Fitting an antibody to ribosome-binding factor A

An asparagine sits just past the end of a helix in ribosome-binding factor A, where the chain opens into a loop. It can hydrogen bond through both its side chain and its backbone, and it has charged and oily neighbors. This patch, on a protein from the Bacteroidota/Chlorobiota group, is the target for an antibody Fv.

The target sequence is: MSIRTERVASLIREELGTMLSREFSGSMEFGFTTVTETRVTPDLRTARVFVSIMGSAAKVEKTMAQIEKKKAYYRSELAERINLKFAPAIEFRLDKSLDNAMHIEELIKQIHKDDPKQPKDE

The starting design is: VH: QVQLVESGGGVVQPGRSLRLSCAASGFDIELNKMHWVRQAPGKGLEWVAVIWAIDGDKSYIESVKGRFTISRDNSKNTLYLQMNSLRVEDTAVYYCALLLQYSPRAIANWGQGTLVTVSS VL: DVVMTQSPLSLAVTLGQPASISCRSTQSLRDEFGRTYLNWFQQRPGQSPRRLIYKASNRDSGVPDRFSGSESGTDFTLKISRVEAEDVGLYYCMQGLQIPFTFGQGTKVEIK

Structure prediction before any mutation:
Amino acid sequence: MSIRTERVASLIREELGTMLSREFSGSMEFGFTTVTETRVTPDLRTARVFVSIMGSAAKVEKTMAQIEKKKAYYRSELAERINLKFAPAIEFRLDKSLDNAMHIEELIKQIHKDDPKQPKDE
Amino acid sequence: QVQLVESGGGVVQPGRSLRLSCAASGFDIELNKMHWVRQAPGKGLEWVAVIWAIDGDKSYIESVKGRFTISRDNSKNTLYLQMNSLRVEDTAVYYCALLLQYSPRAIANWGQGTLVTVSS
Amino acid sequence: DVVMTQSPLSLAVTLGQPASISCRSTQSLRDEFGRTYLNWFQQRPGQSPRRLIYKASNRDSGVPDRFSGSESGTDFTLKISRVEAEDVGLYYCMQGLQIPFTFGQGTKVEIK
């Protein structure tokens, strides 16, 4: 990404992150949602927005459906918040980083793994 | 703190050109849409032009299209209005303005204005 | 173009009494999501404009709570609950939905 598209991506991540976290904060029906990554095409026409959603598989699915249902609203709100004449079209993607965070936590356990028991064969 | 300071106004004959400047501080002009608004002596406010954030898309009132150009220099954090082929009816105080409507607080700031007088 | 019409164009008010300024647009100022693009500005004598209200009813930072805005369809109202000497000046509504953005003609508020 160029410096310009990285700046736009950062703004989108911040503003959409705020919108989504506030909308689903404290919800019994939907999962808590954060924006983890945003990529913007060089022509600024499309933004791919990765979201992380807390909850059961059913809650995640329901939350993603709600986000998609409101896609036009989020695009319009984003344009106003970042002062663009036209916001990029938004493609929401589910981010599996929570699964990767669990894998990273497992790797951290392995790094601190020095088994209290002496390994028998080195 | 947001501050806007216009300069470049003066008295010119019809058909001549002027360039107005608006020095901005307290915010990044590239990340915010900026407006020019004018007020003829004894008259109301009239929106003139906007430059949008990032890509610098531009929009104008019809009466100035082809004659006026809004622009910015991001390295100087300065907004410009190039006014060509000036007419008597362009006589006004010109304001630059930041007019934001979203979080955490809406921010609206105007400069002090700079007077452009077009007369023979 | 969206035409904004203010009423009255001049208003003389006794100190401490309420004042009300109307603004009407020729078109809806609501987008498809229900957000209303109507601003109110104050211009004291010899000064630059100052925004009072954005999105029809939200006060800007530092604006006294005696100022309030409301909407009904294409009709908009700015109210001053108790007029003070510092409220003398010109008041403008402005629509920010469609290019070109447009102002009302202005309303002059004076103390009688």

Nothing here is measured: the structures come from a prediction model, and each change in binding reflects how that model rates the interface. Numbering runs sequentially along each chain, without an antibody numbering scheme. Antibody residues carry VH or VL, and unmarked residues belong to the target.

At the start, VH CDR1 and CDR2 meet Asn83, the loop after it, and the helix bearing Arg4 and Arg7. VL and VH CDR3 face the helix bearing Glu80. Each mutant is compared with the baseline, the best design so far.

What happens with VH aspartate 28 to leucine and VH leucine 31 to isoleucine, both in CDR1? Computed binding goes down. VH Asp28 forms a salt bridge with Arg7, whereas the leucine finds no lasting partner. VH Ile31 keeps the contact with Arg7 and the backbone hydrogen bond to Asn83, and also reaches Leu11. The lost charge pair is the likelier cause, though this mutant cannot separate the replacements.

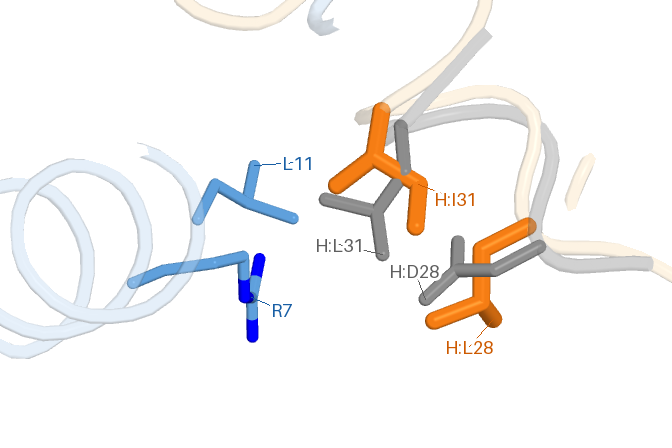
VH aspartate 28 to leucine and VH leucine 31 to isoleucine beside Arg7 and Leu11, with old side chains gray, new ones orange and target residues blue. These views use one predicted model apiece and draw its polar contacts as dashes; the description keeps to bonds found in a majority of the models.

How does VL tyrosine 37 to leucine fare? The mutant is predicted to bind far more weakly. This CDR1 tyrosine lies against Glu80 and hydrogen bonds to it. With leucine, the model cannot place the antibody reliably, so the new contacts are unknown. Leucine is shorter and has no hydroxyl to offer a carboxylate, which may explain the loss.

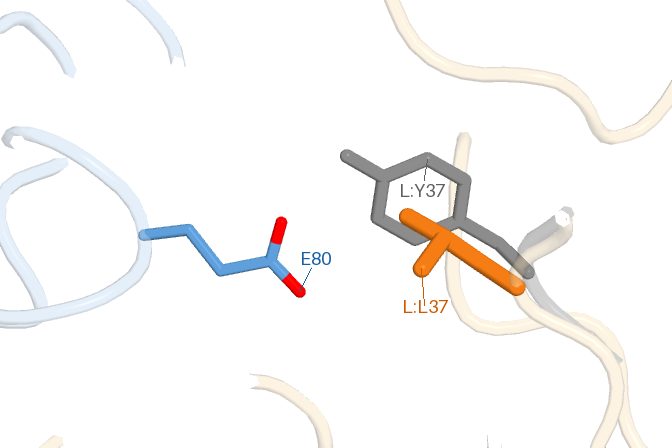
VL tyrosine 37 to leucine near Glu80, with the mutant laid onto the earlier design's pose.

What about VH isoleucine 54 to phenylalanine, in CDR2? Computed binding stays about level. The isoleucine rests against Arg4, Val8 and Leu84. The larger ring keeps these neighbors and adds Leu11, but the backbone hydrogen bond to Arg4 disappears, so the gain and loss may cancel. The starting design remains the baseline.

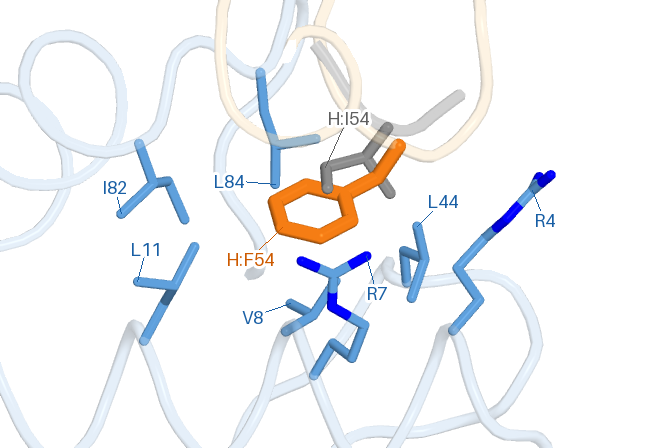
VH isoleucine 54 to phenylalanine among Arg4, Val8, Leu11 and Leu84.

Does VH asparagine 32 to glutamine make a difference? Computed binding goes up, and this mutant becomes the baseline. Glutamine carries the same amide on a slightly longer arm. Both versions of this CDR1 residue only graze Asn83, so the contacts do not explain the gain.

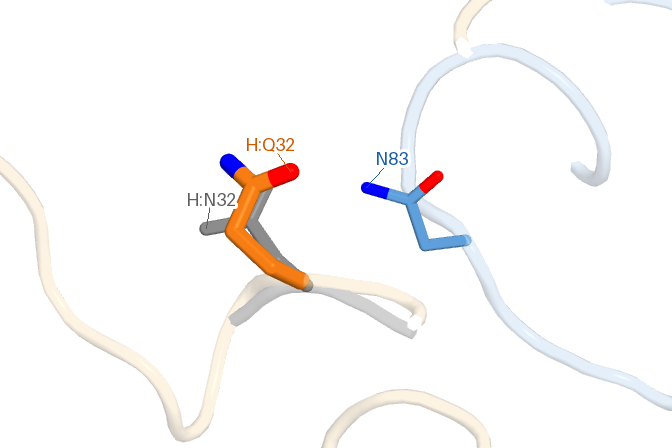
VH asparagine 32 to glutamine next to Asn83.

What follows from VH aspartate 28 to tyrosine? The design is predicted to bind more weakly. The ring leans on Arg7 in place of the salt bridge, and elsewhere VH Arg105 comes to touch Glu14. Tyrosine and leucine both lack a negative charge, and both appear in mutants that fall behind, suggesting that Arg7 prefers an acidic partner here.

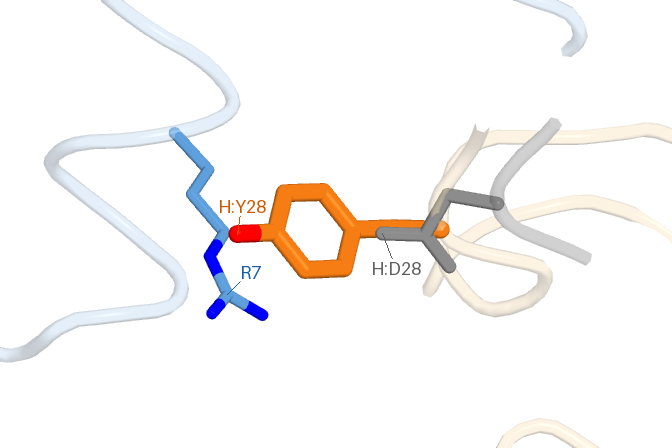
VH aspartate 28 to tyrosine beside Arg7.

What is the effect of VH glutamate 30 to aspartate with VH tryptophan 52 to phenylalanine? Computed binding falls. The shorter acid still pairs with Arg7, and the smaller CDR2 ring still lies against Leu84 and Lys85. With the partners unchanged, the cause is unclear, though either smaller side chain could fit less snugly.

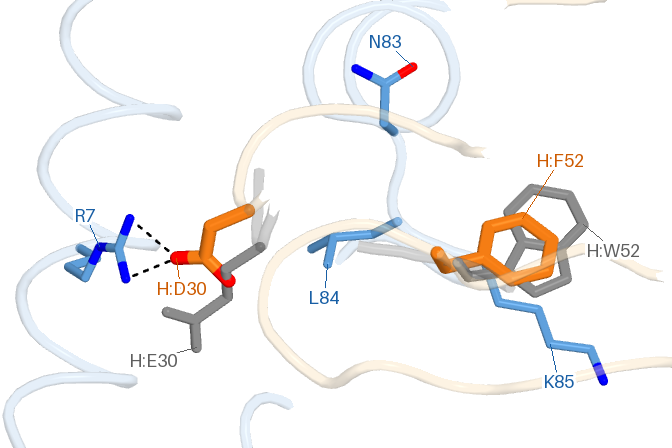
VH glutamate 30 to aspartate and VH tryptophan 52 to phenylalanine, with Arg7, Leu84 and Lys85.

How about VH glutamine 32 to phenylalanine together with VL arginine 35 to asparagine? Predicted binding drops sharply. In the baseline, VL Arg35 hydrogen bonds to Ser76 and forms a salt bridge with Glu77, while VH Gln32 brushes Asn83. The mutant yields no trustworthy arrangement of the complex. Asparagine lacks arginine's reach and charge, and a bulky ring may crowd VH CDR1, so either could be responsible.

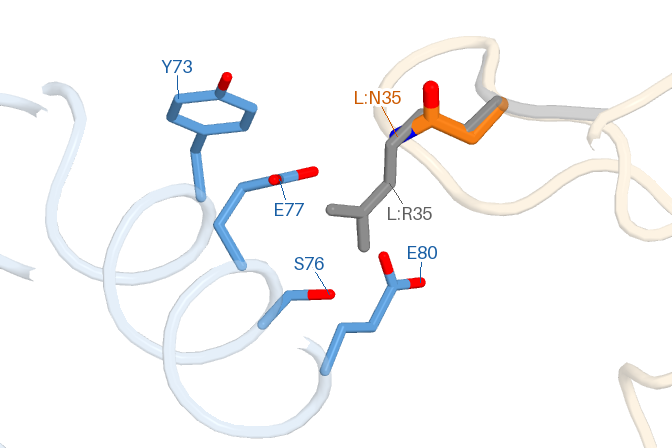
VL arginine 35 to asparagine near Ser76, Glu77 and Glu80.

What if VH isoleucine 54 to phenylalanine is paired with VH aspartate 57 to arginine? This mutant is predicted to bind more tightly, and both CDR2 replacements enter the baseline. VH Phe54 again adds Leu11 to its neighbors. VH Asp57 touches only Lys85, whereas the arginine stretches along Lys85 and Phe86. VH Asp55 loses its salt bridge with Arg4.

The phenylalanine alone makes little difference in the starting design, which points toward the arginine or the combination. Since arginine and lysine share a charge, any benefit more plausibly comes from the long side chain covering the loop.

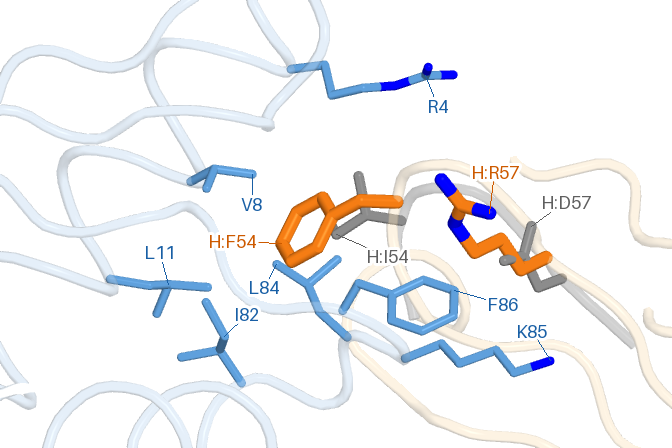
VH isoleucine 54 to phenylalanine and VH aspartate 57 to arginine, with Val8, Leu11, Leu84, Lys85 and Phe86.

Where do VH arginine 57 to leucine and VH serine 103 to glutamine lead? Computed binding hardly moves, and the baseline stands. Leucine also covers Lys85 and Phe86, supporting the idea that surface matters more than charge here. In CDR3, a glancing contact with Arg81 gives way to one with Glu15. Meanwhile VL Arg35 gains a salt bridge with Glu80, and VL Tyr37 no longer nestles against that glutamate.

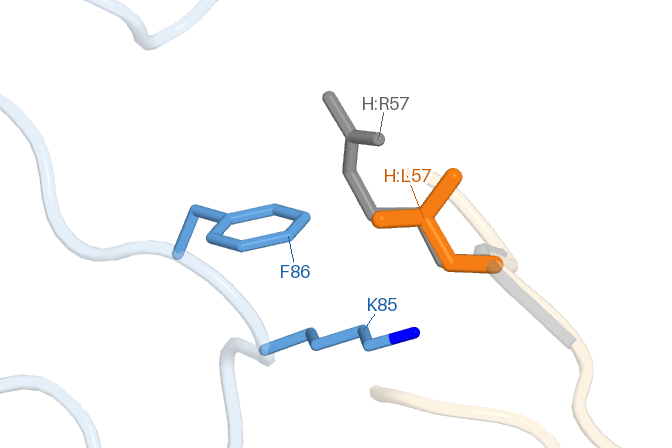
VH arginine 57 to leucine beside Lys85 and Phe86.

What comes of VH proline 104 to threonine with VL phenylalanine 33 to isoleucine? Computed binding goes down steeply. The VL CDR1 ring spreads across Ala72, Tyr73 and Ser76, while isoleucine reaches only Tyr73. New contacts, VH Asp55 with Leu44 and VL Arg35 with Glu80, do not compensate. Neither residue at VH 104 holds on to the target, so the lost ring is the natural suspect, although removing a proline could also loosen CDR3.

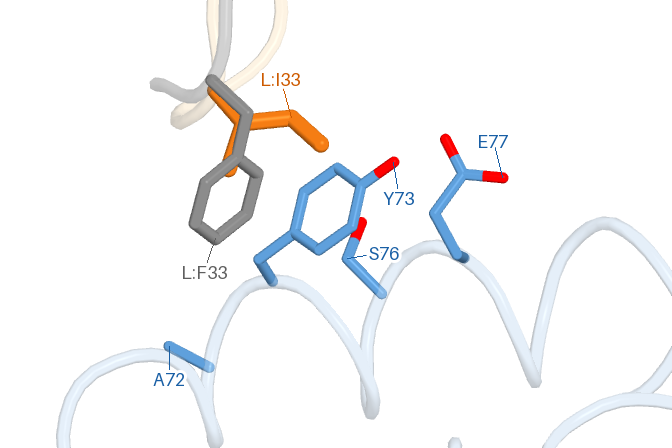
VL phenylalanine 33 to isoleucine against Ala72, Tyr73 and Ser76.

Do VH leucine 31 to methionine and VH arginine 105 to lysine shift anything? Predicted binding is much the same, so neither is kept. Methionine preserves leucine's contacts and extends to Leu11. The CDR3 lysine pairs with Glu14 as well as arginine's partner, Glu15. VH Tyr102 also gains a hydrogen bond to Glu77, and VL Arg35 a salt bridge with Glu80. Extra contacts do not necessarily bring a better prediction.

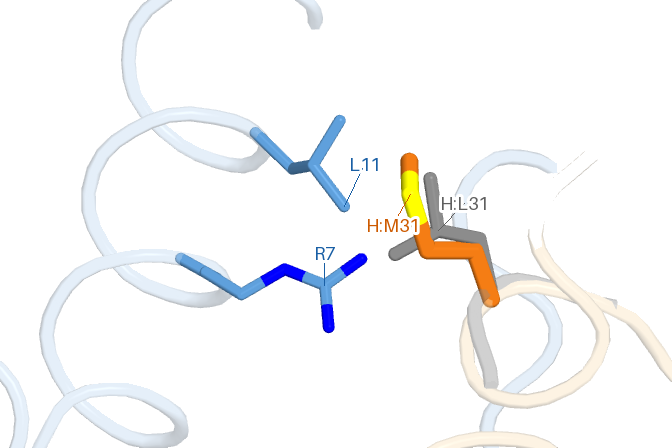
VH leucine 31 to methionine near Arg7 and Leu11.

What do VH glutamine 32 to leucine and VH alanine 53 to asparagine do? The mutant is expected to bind much more weakly. In the current baseline, VH Gln32 hydrogen bonds to Asn83, and VH Ala53 sits against that same residue, bonded to it backbone to backbone. The mutant has no dependable predicted position. Leucine removes the amide, and asparagine may be too large for such a close approach, but their effects cannot be separated.

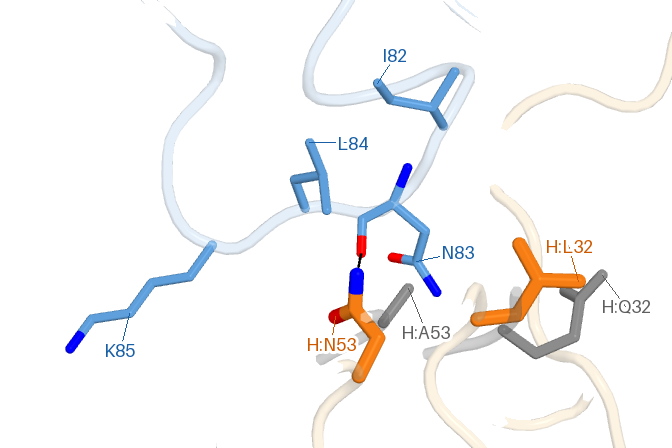
VH glutamine 32 to leucine and VH alanine 53 to asparagine around Asn83 and Leu84.

What is the result of VH leucine 31 to tyrosine with VH serine 59 to alanine? Computed binding is essentially unchanged, and the baseline stays. Tyrosine keeps the contacts with Arg7 and Asn83 and adds Leu11, while alanine gives up serine's hydrogen bond to Lys85. VL Arg35 picks up Glu80, and VH Asp28 loses its salt bridge with Arg7. That bridge can apparently be spared in this setting, perhaps because the gains offset it.

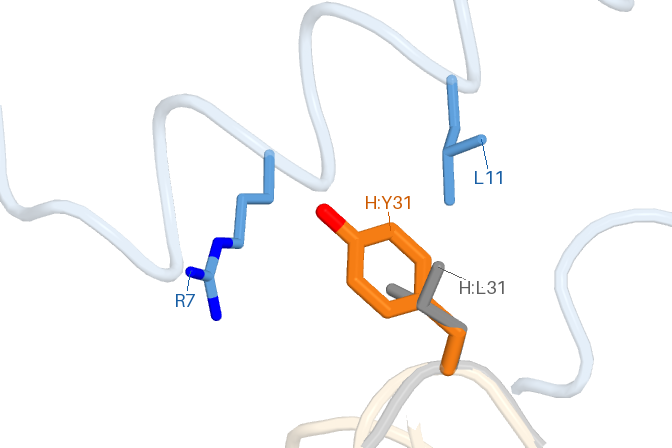
VH leucine 31 to tyrosine beside Arg7 and Leu11.

And VH leucine 31 to isoleucine on its own? The design is predicted to bind about as tightly as the baseline, which is retained. Isoleucine trades Arg7 for Leu11 and keeps the backbone hydrogen bond to Asn83. That bond survives every replacement tried here, which may explain the position's tolerance. The result also points to VH 28 as the source of the first mutant's loss, though the baseline has since changed.

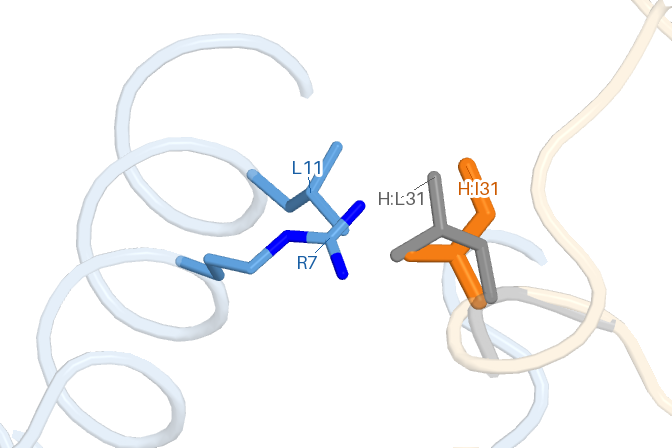
VH leucine 31 to isoleucine, with Arg7 and Leu11.

What happens on combining VH tyrosine 102 to phenylalanine with VL tyrosine 37 to arginine? Computed binding falls a long way. The CDR3 ring still rests on Glu80 without its hydroxyl. VL Arg37 forms a salt bridge with Glu80, replacing the tyrosine's hydrogen bond and close fit. Given the earlier leucine result, Glu80 may need both ring and hydroxyl at VL 37, although the VH replacement could contribute.

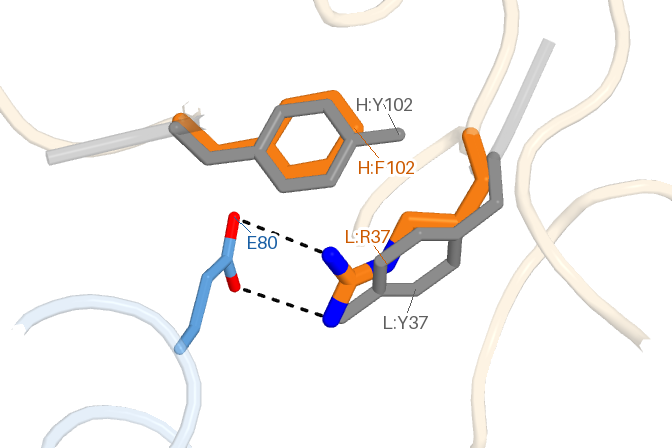
VL tyrosine 37 to arginine and VH tyrosine 102 to phenylalanine around Glu80.

How do VH arginine 57 to glycine and VL phenylalanine 33 to isoleucine fare together? This mutant is predicted to bind far more weakly. Glycine leaves Lys85 and Phe86 uncovered at this position, and isoleucine touches Tyr73 and Ser76 but misses Ala72. Both mutants carrying VL Ile33 suffer large losses, which suggests the flat ring matters, though neither tests it alone.

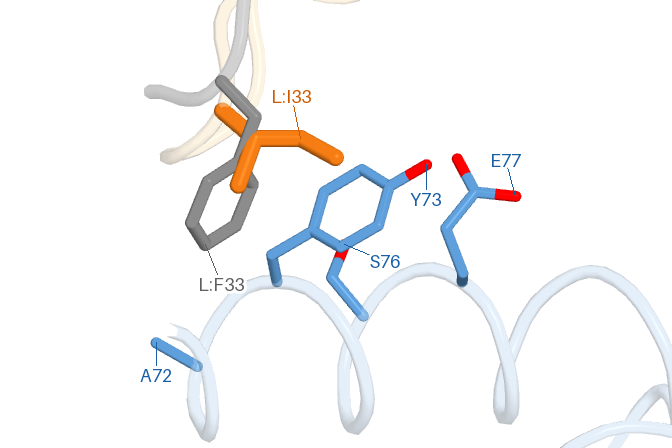
VL phenylalanine 33 to isoleucine beside Ala72, Tyr73 and Ser76.

The best design overall carries VH asparagine 32 to glutamine, VH isoleucine 54 to phenylalanine and VH aspartate 57 to arginine. It is predicted to bind far more tightly than the start, and the model is confident in its interface.

Its sequence is: VH: QVQLVESGGGVVQPGRSLRLSCAASGFDIELQKMHWVRQAPGKGLEWVAVIWAFDGRKSYIESVKGRFTISRDNSKNTLYLQMNSLRVEDTAVYYCALLLQYSPRAIANWGQGTLVTVSS VL: DVVMTQSPLSLAVTLGQPASISCRSTQSLRDEFGRTYLNWFQQRPGQSPRRLIYKASNRDSGVPDRFSGSESGTDFTLKISRVEAEDVGLYYCMQGLQIPFTFGQGTKVEIK

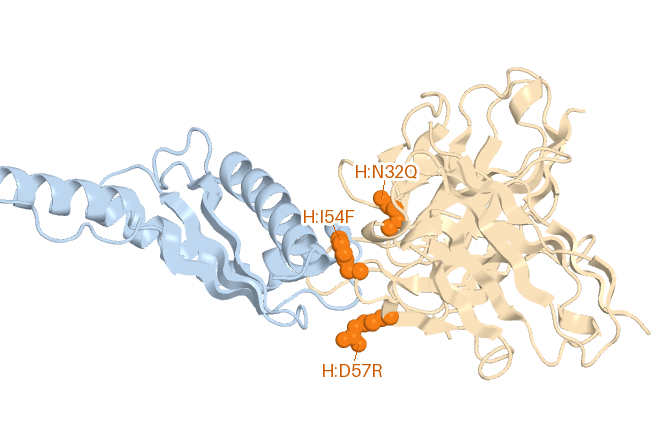
The whole final complex, with the target pale blue, the antibody pale orange and side chains that differ from the start shown as orange spheres.

So what does this target want? Around Asn83, the predictions favor glutamine at VH 32 and the small alanine at VH 53, with backbone hydrogen bonds from VH 31 and VH 53. They favor broad coverage nearby: tryptophan at VH 52 on Leu84 and Lys85, and phenylalanine at VH 54 paired with arginine or leucine at VH 57 over Lys85 and Phe86. Arg7 is best met by aspartate at VH 28 and glutamate at VH 30, while VH 31 accepts varied large, mostly nonpolar side chains.

Along the helix bearing Glu80, the predictions favor keeping VL Phe33 across Ala72, Tyr73 and Ser76, VL Arg35 toward Ser76 and Glu77, and VL Tyr37 on Glu80, joined there by VL Lys55 and VH Tyr102. Several of these preferences rest on paired replacements. The clearest things to avoid, on these predictions, are removing the acid at VH 28 and giving up the VL CDR1 rings, even where the substitute offers a salt bridge.